How does an antibody hold on to a surface where charged and greasy side chains sit next to each other? That was the problem posed by a bacterial Ig-like domain-containing protein from Chloroflexota. The site, a long loop and its neighbouring strands, mixed acids, arginines, hydrophobic residues and exposed backbone, and burying any polar group there meant paying for the water it lost.

The target sequence was: MTFNLALDFEGIGDESVVRSDTVLLRGRTAPDAIVSVNGVIIPVQADGTFELTLALDPGPNLIEIVASDLDGNSVSSSLAIISIPEDSP

The starting antibody Fv was: VH: EVHLQQSGPELVKPGASVKMSCKTSGYTFINDLMHWMKQSHGKSLEWIGGIQLLTGKTTYNQKFKVRATLTVGRSSSTAYMDLRSLTSEDSAVYYCVRDHVFSGEPMDVWGAGTTVTVSS VL: DIVLTQSPGSLTVSLGQRATISCRASESVRILRFSLMHWYQQKPGQSPKLLIYRASNLAFGIPARFNGSGSGTDFALTINPVEADDVATYFCQQDLKLPLTFGGGTKLEIK

Predicted structure:
């Protein structure tokens, strides 16, 4: 059990601009942590990795990610992701 | 360090096609895009389209959609653009540009450009 | 399509002076607090180089004498003081709506 609960993201971060109505949220935390994304618990792999394909509304999306361990420690991150999906003129 | 190596200059006849390449060295993030831009001599830039590097999903400027095809060879880390039915108006420098999603800086790495000359 | 109109088309300044280049968008490029307007420098025979992103953020390695301002539809790039190395063409570019579009360019010269 770690005292420094990690929460790291790959290929996406706060204030990212994406050209899609979806984005892949991939990250890593402690192997025994529980992760929620906007209040919904998602699977975490044995190595601490997690991923979730998020549906995005056009424009800004606020994504709240929380990792918690069994001792009640938690870490959180807020990502504002701006979606500009394909739009044929 | 990410670098984009573009293929060499092309001299082609009207009506021909050209396929140019853009090889990435360095790392690729899962949400990054590669854009293709056209710049005619002494003019501004036009966006042709973009391709998501890991999935191959494409988006096109309608102006180019019927003549341009963007692909990616994931094993070779190479993006390609095939431009068909060329006219003298297609004579330009064509750039590939990495659009890095992470950390917010757009279009931070540009290739040196591929010069296409369409002879009359 | 969002049309970006740059002015002036060319501009000549003395070394050490201030240069101001404007870019007007035909419709707002703002989403919440973000204005999706960017500035590039292009020297003859070279690829464009990012100077300013999201209206006012200095790109990596760009000297602080470059400054971006504006929001919504009206934007400016200010170079102060102008140095000899700044002889180039400058472009604004928006990425709020597809197709991505560029301004027509402003050529900066030193007298």
């Amino acid at each position: 059990m770690t005292f420094n609960l990690a929460l790291d993201f790959e290929g996406i971060g706060d204030e990212s601009v994406v050209r899609s109505d979806t984005v892949l949220l991939r990250g890593r935390t402690a192997p025994d942590a529980i992760v929620s994304v906007n209040g919904v618990i998602i699977p975490v792999q044995a190595d601490g990795t997690f991923e979730l394909t998020l549906a995005l509304d056009p424009g800004p999306n606020l994504i709240e990610i929380v990792a918690s361990d069994l001792d009640g420690n938690s870490v959180s991150s807020s990502l504002a992701i701006i979606s500009i999906p394909e739009d044929s003129p | 360090e990410v670098h984009l190596q573009q293929s060499g200059p092309e001299l082609v006849k009207p009506g021909a096609s050209v396929k140019m390449s853009c090889k990435t060295s360095g790392y690729t993030f899962i949400n990054d895009l590669m854009h293709w831009m056209k710049q005619s001599h002494g003019k501004s830039l036009e966006w042709i389209g973009g391709i998501q590097l890991l999935t191959g999903k494409t988006t096109y400027n309608q102006k180019f959609k019927v003549r341009a095809t963007l692909t990616v060879g994931r094993s070779s880390s190479t993006a390609y653009m095939d431009l068909r039915s060329l006219t003298s108006e297609d004579s330009a420098v064509y750039y590939c540009v990495r659009d890095h999603v992470f950390s917010g800086e757009p279009m931070d790495v540009w290739g040196a450009g591929t010069t296409v000359t369409v002879s009359s | 399509d969002i049309v970006l109109t740059q002015s002036p088309g060319s501009l000549t300044v003395s070394l050490g002076q201030r240069a101001t280049i404007s870019c007007r968008a035909s419709e707002s490029v703002r989403i919440l607090r973000f204005s999706l307007m960017h500035w590039y420098q292009q020297k003859p025979g070279q690829s464009p180089k990012l100077l300013i992103y999201r209206a006012s953020n200095l790109a990596f390695g760009i000297p602080a004498r470059f400054n971006g301002s504006g929001s919504g539809t009206d934007f400016a790039l200010t170079i102060n003081p102008v140095e000899a190395d700044d002889v180039a063409t400058y472009f604004c570019q928006q990425d709020l709506k597809l197709p991505l579009t560029f301004g027509g360019g402003t050529k900066l010269e030193i007298k």

Numbering is sequential along each chain, and the antibody's residues are labelled heavy or light. The structures were computed, not measured, so every effect on binding is a prediction too. A script chose the mutations, and each mutant was compared with the working design, the best one up to that point.

We begin in CDR-H1, where heavy L33→E greatly improved predicted binding. The leucine had simply rested against target R19. Glutamate kept that contact, formed a salt bridge with the arginine and hydrogen-bonded to its backbone. Elsewhere, heavy Y27 gained a hydrogen bond to target E10, heavy N31 met target V23 and heavy T59 met target R19, while light D95 lost a backbone hydrogen bond to that arginine. Answering the positive charge was probably the main benefit, and the mutation was carried forward.

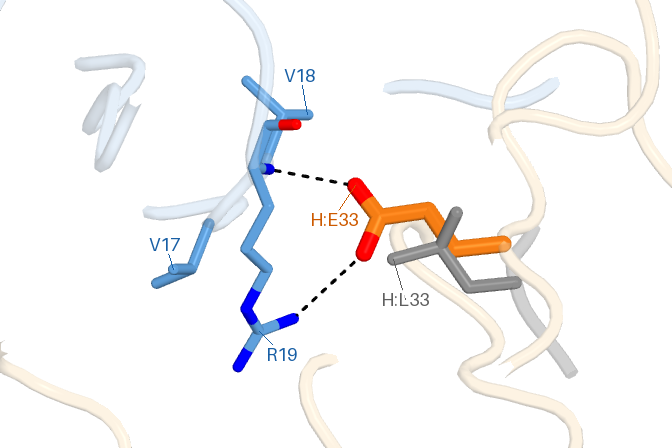
Heavy L33→E is shown beside target V17, V18 and R19, with the old side chain in gray, the new one in orange and target residues in blue. The close-ups each come from a single predicted structure, whose polar contacts are dashed; the description keeps to bonds found in a majority of the models.

At the same position, heavy E33→V made predicted affinity much lower. The mutant could not be placed reliably on the target, so there were no new contacts to inspect. Valine, like leucine, has no side-chain group for a salt bridge or hydrogen bond, which suggested that hydrocarbon alone served this spot poorly.

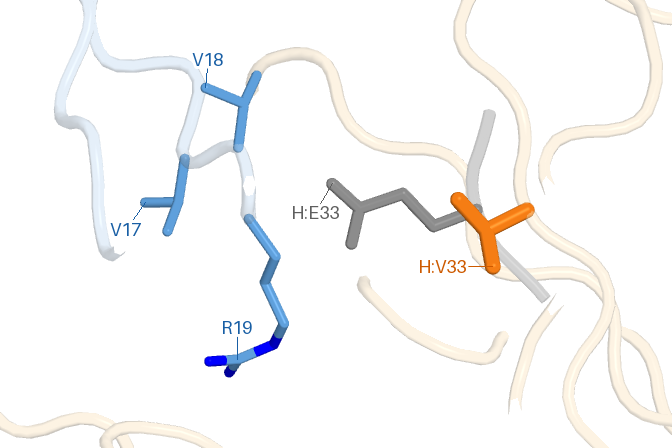
Heavy E33→V is shown with target V17, V18 and R19.

In CDR-H3, heavy V101→L was predicted to weaken binding sharply. Leucine preserved the valine's backbone hydrogen bond to target S16 and its packing against target V18. However, heavy F102 lost touch with target G13, and heavy T59 with target R19. The longer side chain may have nudged the surrounding interface out of place, though these small shifts hardly explained so large a drop.

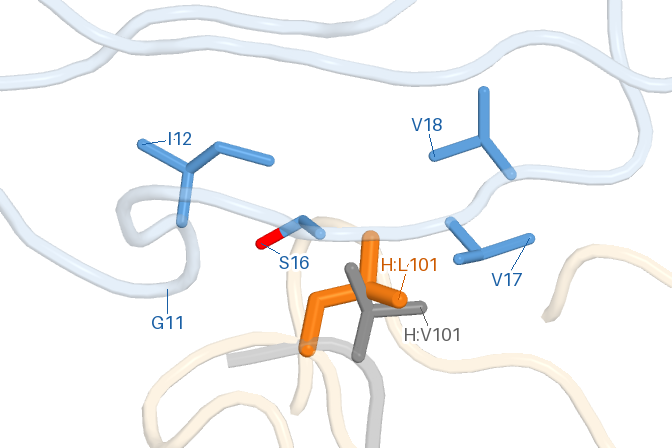
Heavy V101→L appears among target G11, I12, S16, V17 and V18.

The heavy N31→M mutant was expected to be a much weaker binder. Asparagine had hydrogen-bonded to the backbone of target G11 and L24 while lying against target V23. With methionine, no dependable binding arrangement emerged. The likely reason was that an amide can both donate and accept hydrogen bonds, a job for which a thioether is badly equipped.

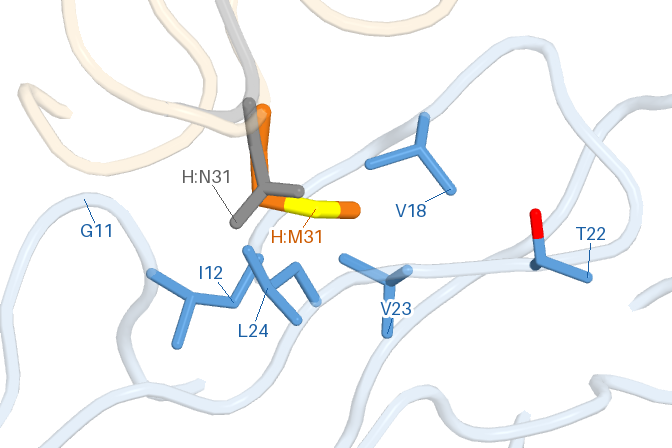
Heavy N31→M is overlaid on the earlier design's pose, near target G11, I12, V23 and L24.

Over in CDR-L3, light L98→P reduced predicted binding. In the working design this leucine lay against target I84, and proline did the same. Light D95 recovered its backbone hydrogen bond to target R19, but heavy E33 and heavy D99 lost their salt bridges to that arginine. This looked like a poor exchange, and it showed how a mutation in one chain could disturb the contacts of the other.

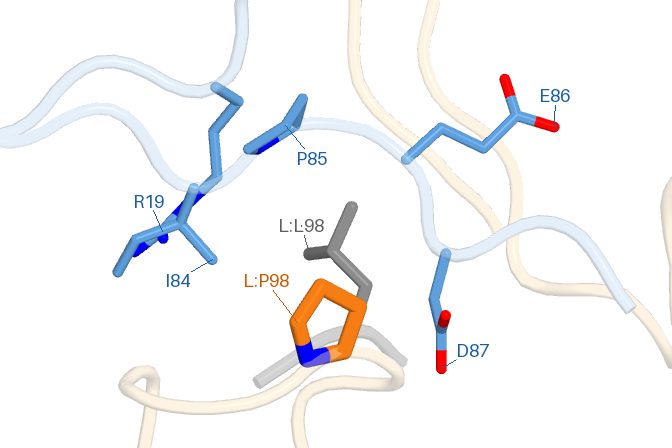
Light L98→P is drawn with target R19 and I84 through D87.

With light D95→R, predicted affinity was far lower. The aspartate had packed against target R19 and formed a salt bridge with it, whereas the new arginine put positive charge next to positive charge. Light R54 also lost its hydrogen bond to the backbone of target E15. Repulsion presumably outweighed the new contacts of light I31 with target G59 and light L98 with target R19.

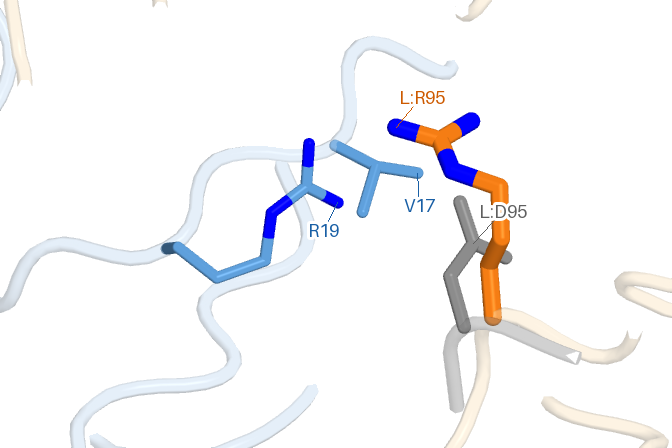
Light D95→R is shown beside target V17 and R19.

In CDR-H2, heavy T59→V was predicted to strengthen binding. Threonine and valine have nearly the same shape, and both leaned on target R19 and E86. A methyl in place of a hydroxyl may have suited the carbon stretches of those side chains and cost less to bury. The gain came even though heavy Y27 lost its hydrogen bond to target E10 and light D95 its packing against target R19. Heavy V59 joined heavy E33 in the working design.

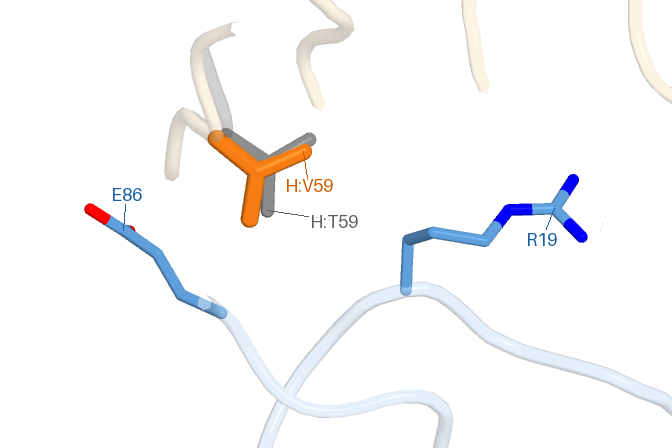
Heavy T59→V appears with target R19 and E86.

Predicted binding was reduced by heavy S103→P. Neither residue made a lasting contact with the target, so the contacts offered no explanation. Proline may have restricted the shape of CDR-H3.

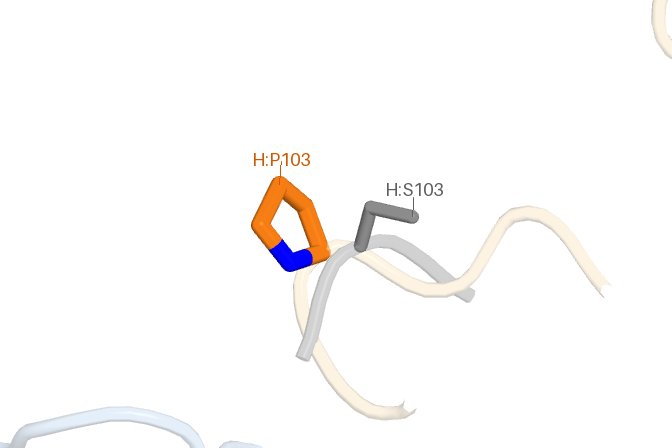
Heavy S103→P is shown with no target residue near enough to draw.

Light R54→G, in CDR-L2, gave what was expected to be a weaker binder. The arginine had hydrogen-bonded to the backbone of target E15, and glycine kept no consistent hold on the target. Light L32 also came away from target I82, although light I31 picked up target G59. A long, positive hydrogen-bond donor seemed to suit this acidic stretch of the loop.

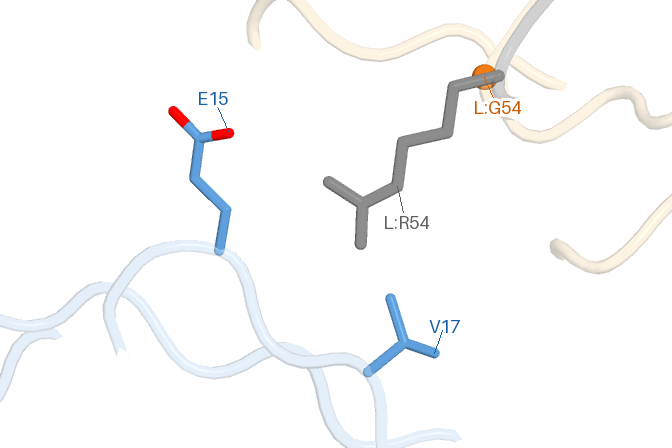
Light R54→G is drawn next to target E15 and V17.

In CDR-L1, light I31→P lowered predicted affinity. Isoleucine had covered target P60 and I82, but proline reached only the latter, and light L32 and light F34 lost their contacts with target I82. A new salt bridge between light R33 and target D14 apparently could not make up for the poorer cover of this hydrophobic patch.

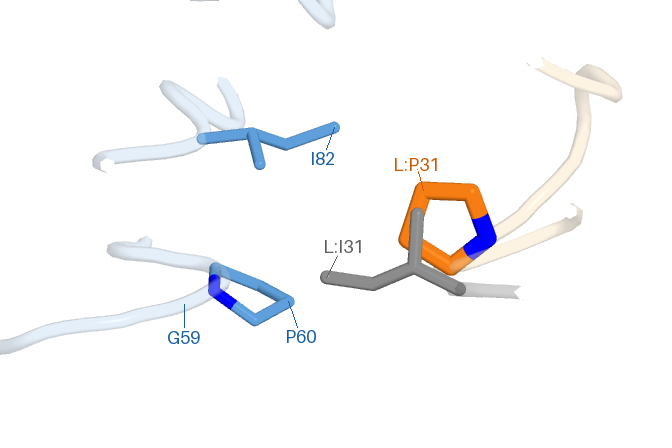
Light I31→P is shown with target G59, P60 and I82.

Heavy F29→W, in CDR-H1, left predicted binding essentially unchanged. Phenylalanine had lain against target G11, and the larger tryptophan extended to target E10 as well. The extra contact brought no evident benefit, so the working design kept phenylalanine.

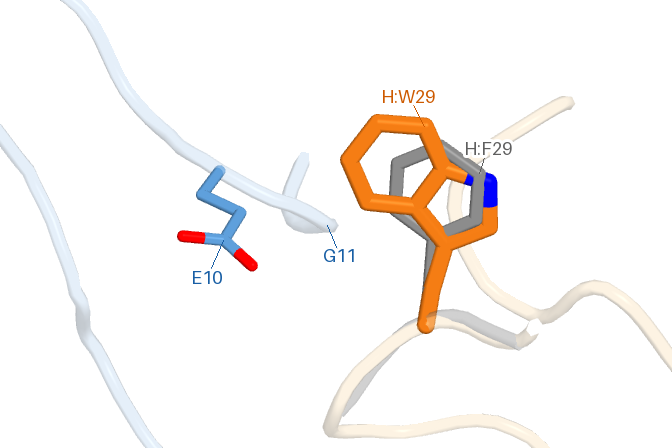
Heavy F29→W appears beside target E10 and G11.

Predicted affinity was higher with heavy H100→S, in CDR-H3. Histidine had made no persistent contact with the target, and serine only grazed target G11. The clearer changes were in CDR-H2, where heavy Q52 gained a hydrogen bond to the backbone of target T22 and heavy L54 settled against target L24. The benefit was therefore probably indirect, with a smaller residue letting the heavy chain seat more closely. The serine was kept.

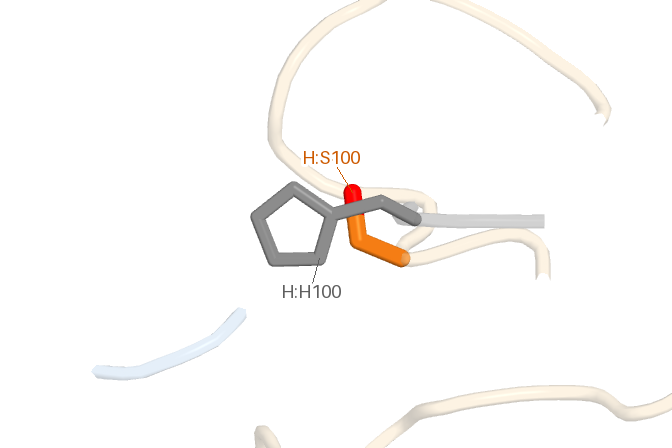
Heavy H100→S is shown without target residues, as none lay close enough to draw.

Light L98→H was predicted to weaken binding. Histidine retained the leucine's contact with target I84 and added a hydrogen bond to target R19, while light D95 gained packing and a backbone hydrogen bond to that arginine. Yet heavy E33 and heavy D99 lost their salt bridges to it, just as they had with proline here. Leucine's value may have lain in leaving target R19 positioned for the heavy-chain acids.

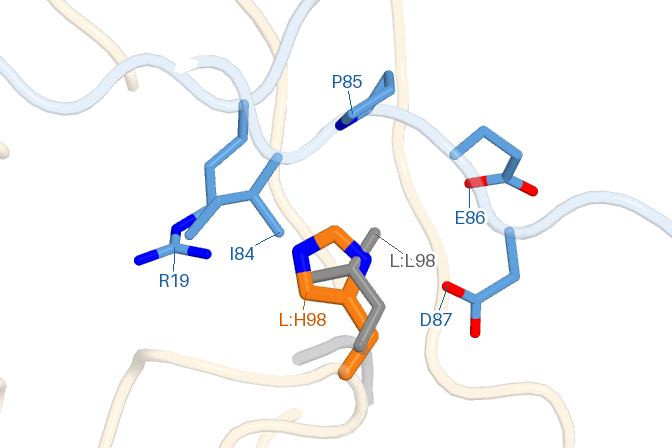
Light L98→H is drawn with target R19 and I84 through D87.

Heavy S103→P, tried again with heavy S100 now in place, once more reduced predicted binding. As before, neither serine nor proline engaged the target steadily. The repeat was consistent with a cost inside the antibody's own loop, something the contacts could not confirm.

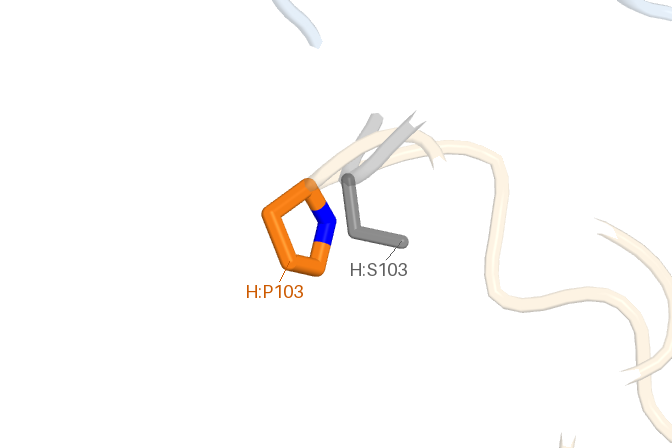
Heavy S103→P appears with no target residue within drawing range.

The heavy V101→P mutant was expected to be a weaker binder. Like valine, proline made the backbone hydrogen bond to target S16 and touched target V18. But heavy Q52 lost its bond to target T22 and heavy L54 its contact with target L24, the very interactions that had arrived with heavy S100. As with leucine, local contacts survived while others slipped, suggesting that valine's shape helped set how the heavy chain sat.

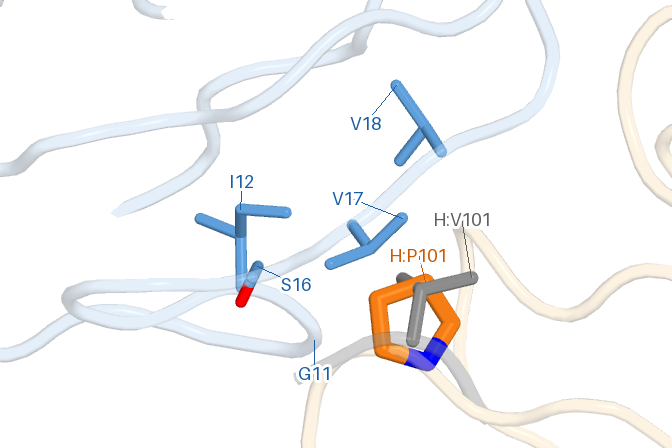
Heavy V101→P is shown among target G11, I12, S16, V17 and V18.

The best design overall thus carried heavy L33→E/T59→V/H100→S with an unaltered light chain, and its predicted binding was greatly improved over the start.

Its sequence was: VH: EVHLQQSGPELVKPGASVKMSCKTSGYTFINDEMHWMKQSHGKSLEWIGGIQLLTGKTVYNQKFKVRATLTVGRSSSTAYMDLRSLTSEDSAVYYCVRDSVFSGEPMDVWGAGTTVTVSS VL: DIVLTQSPGSLTVSLGQRATISCRASESVRILRFSLMHWYQQKPGQSPKLLIYRASNLAFGIPARFNGSGSGTDFALTINPVEADDVATYFCQQDLKLPLTFGGGTKLEIK

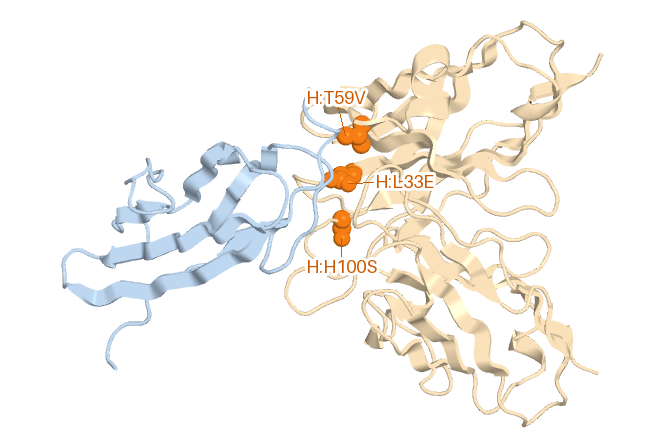
The whole final complex is shown with the target in pale blue, the antibody in pale orange and the side chains that differ from the start as orange spheres.

So what did this target want from a binder? The predictions favored acids around target R19, at heavy E33, heavy D99 and light D95, with valine at heavy 59 and leucine at light 98 alongside. They favored hydrogen-bonding side chains facing the target's exposed backbone, at heavy N31 and light R54, and hydrophobic cover for the patch at target P60 and I82, supplied by light I31, L32 and F34. In CDR-H3 they preferred a small serine at heavy 100 and valine at heavy 101, while heavy 29 accepted either aromatic residue tried.

They argued against positive charge at light 95, hydrophobic replacements at heavy 31 or 33, a longer side chain at heavy 101, and proline wherever it was tested. An added contact was no guarantee of a predicted gain, least of all when the salt bridges to target R19 were lost along the way.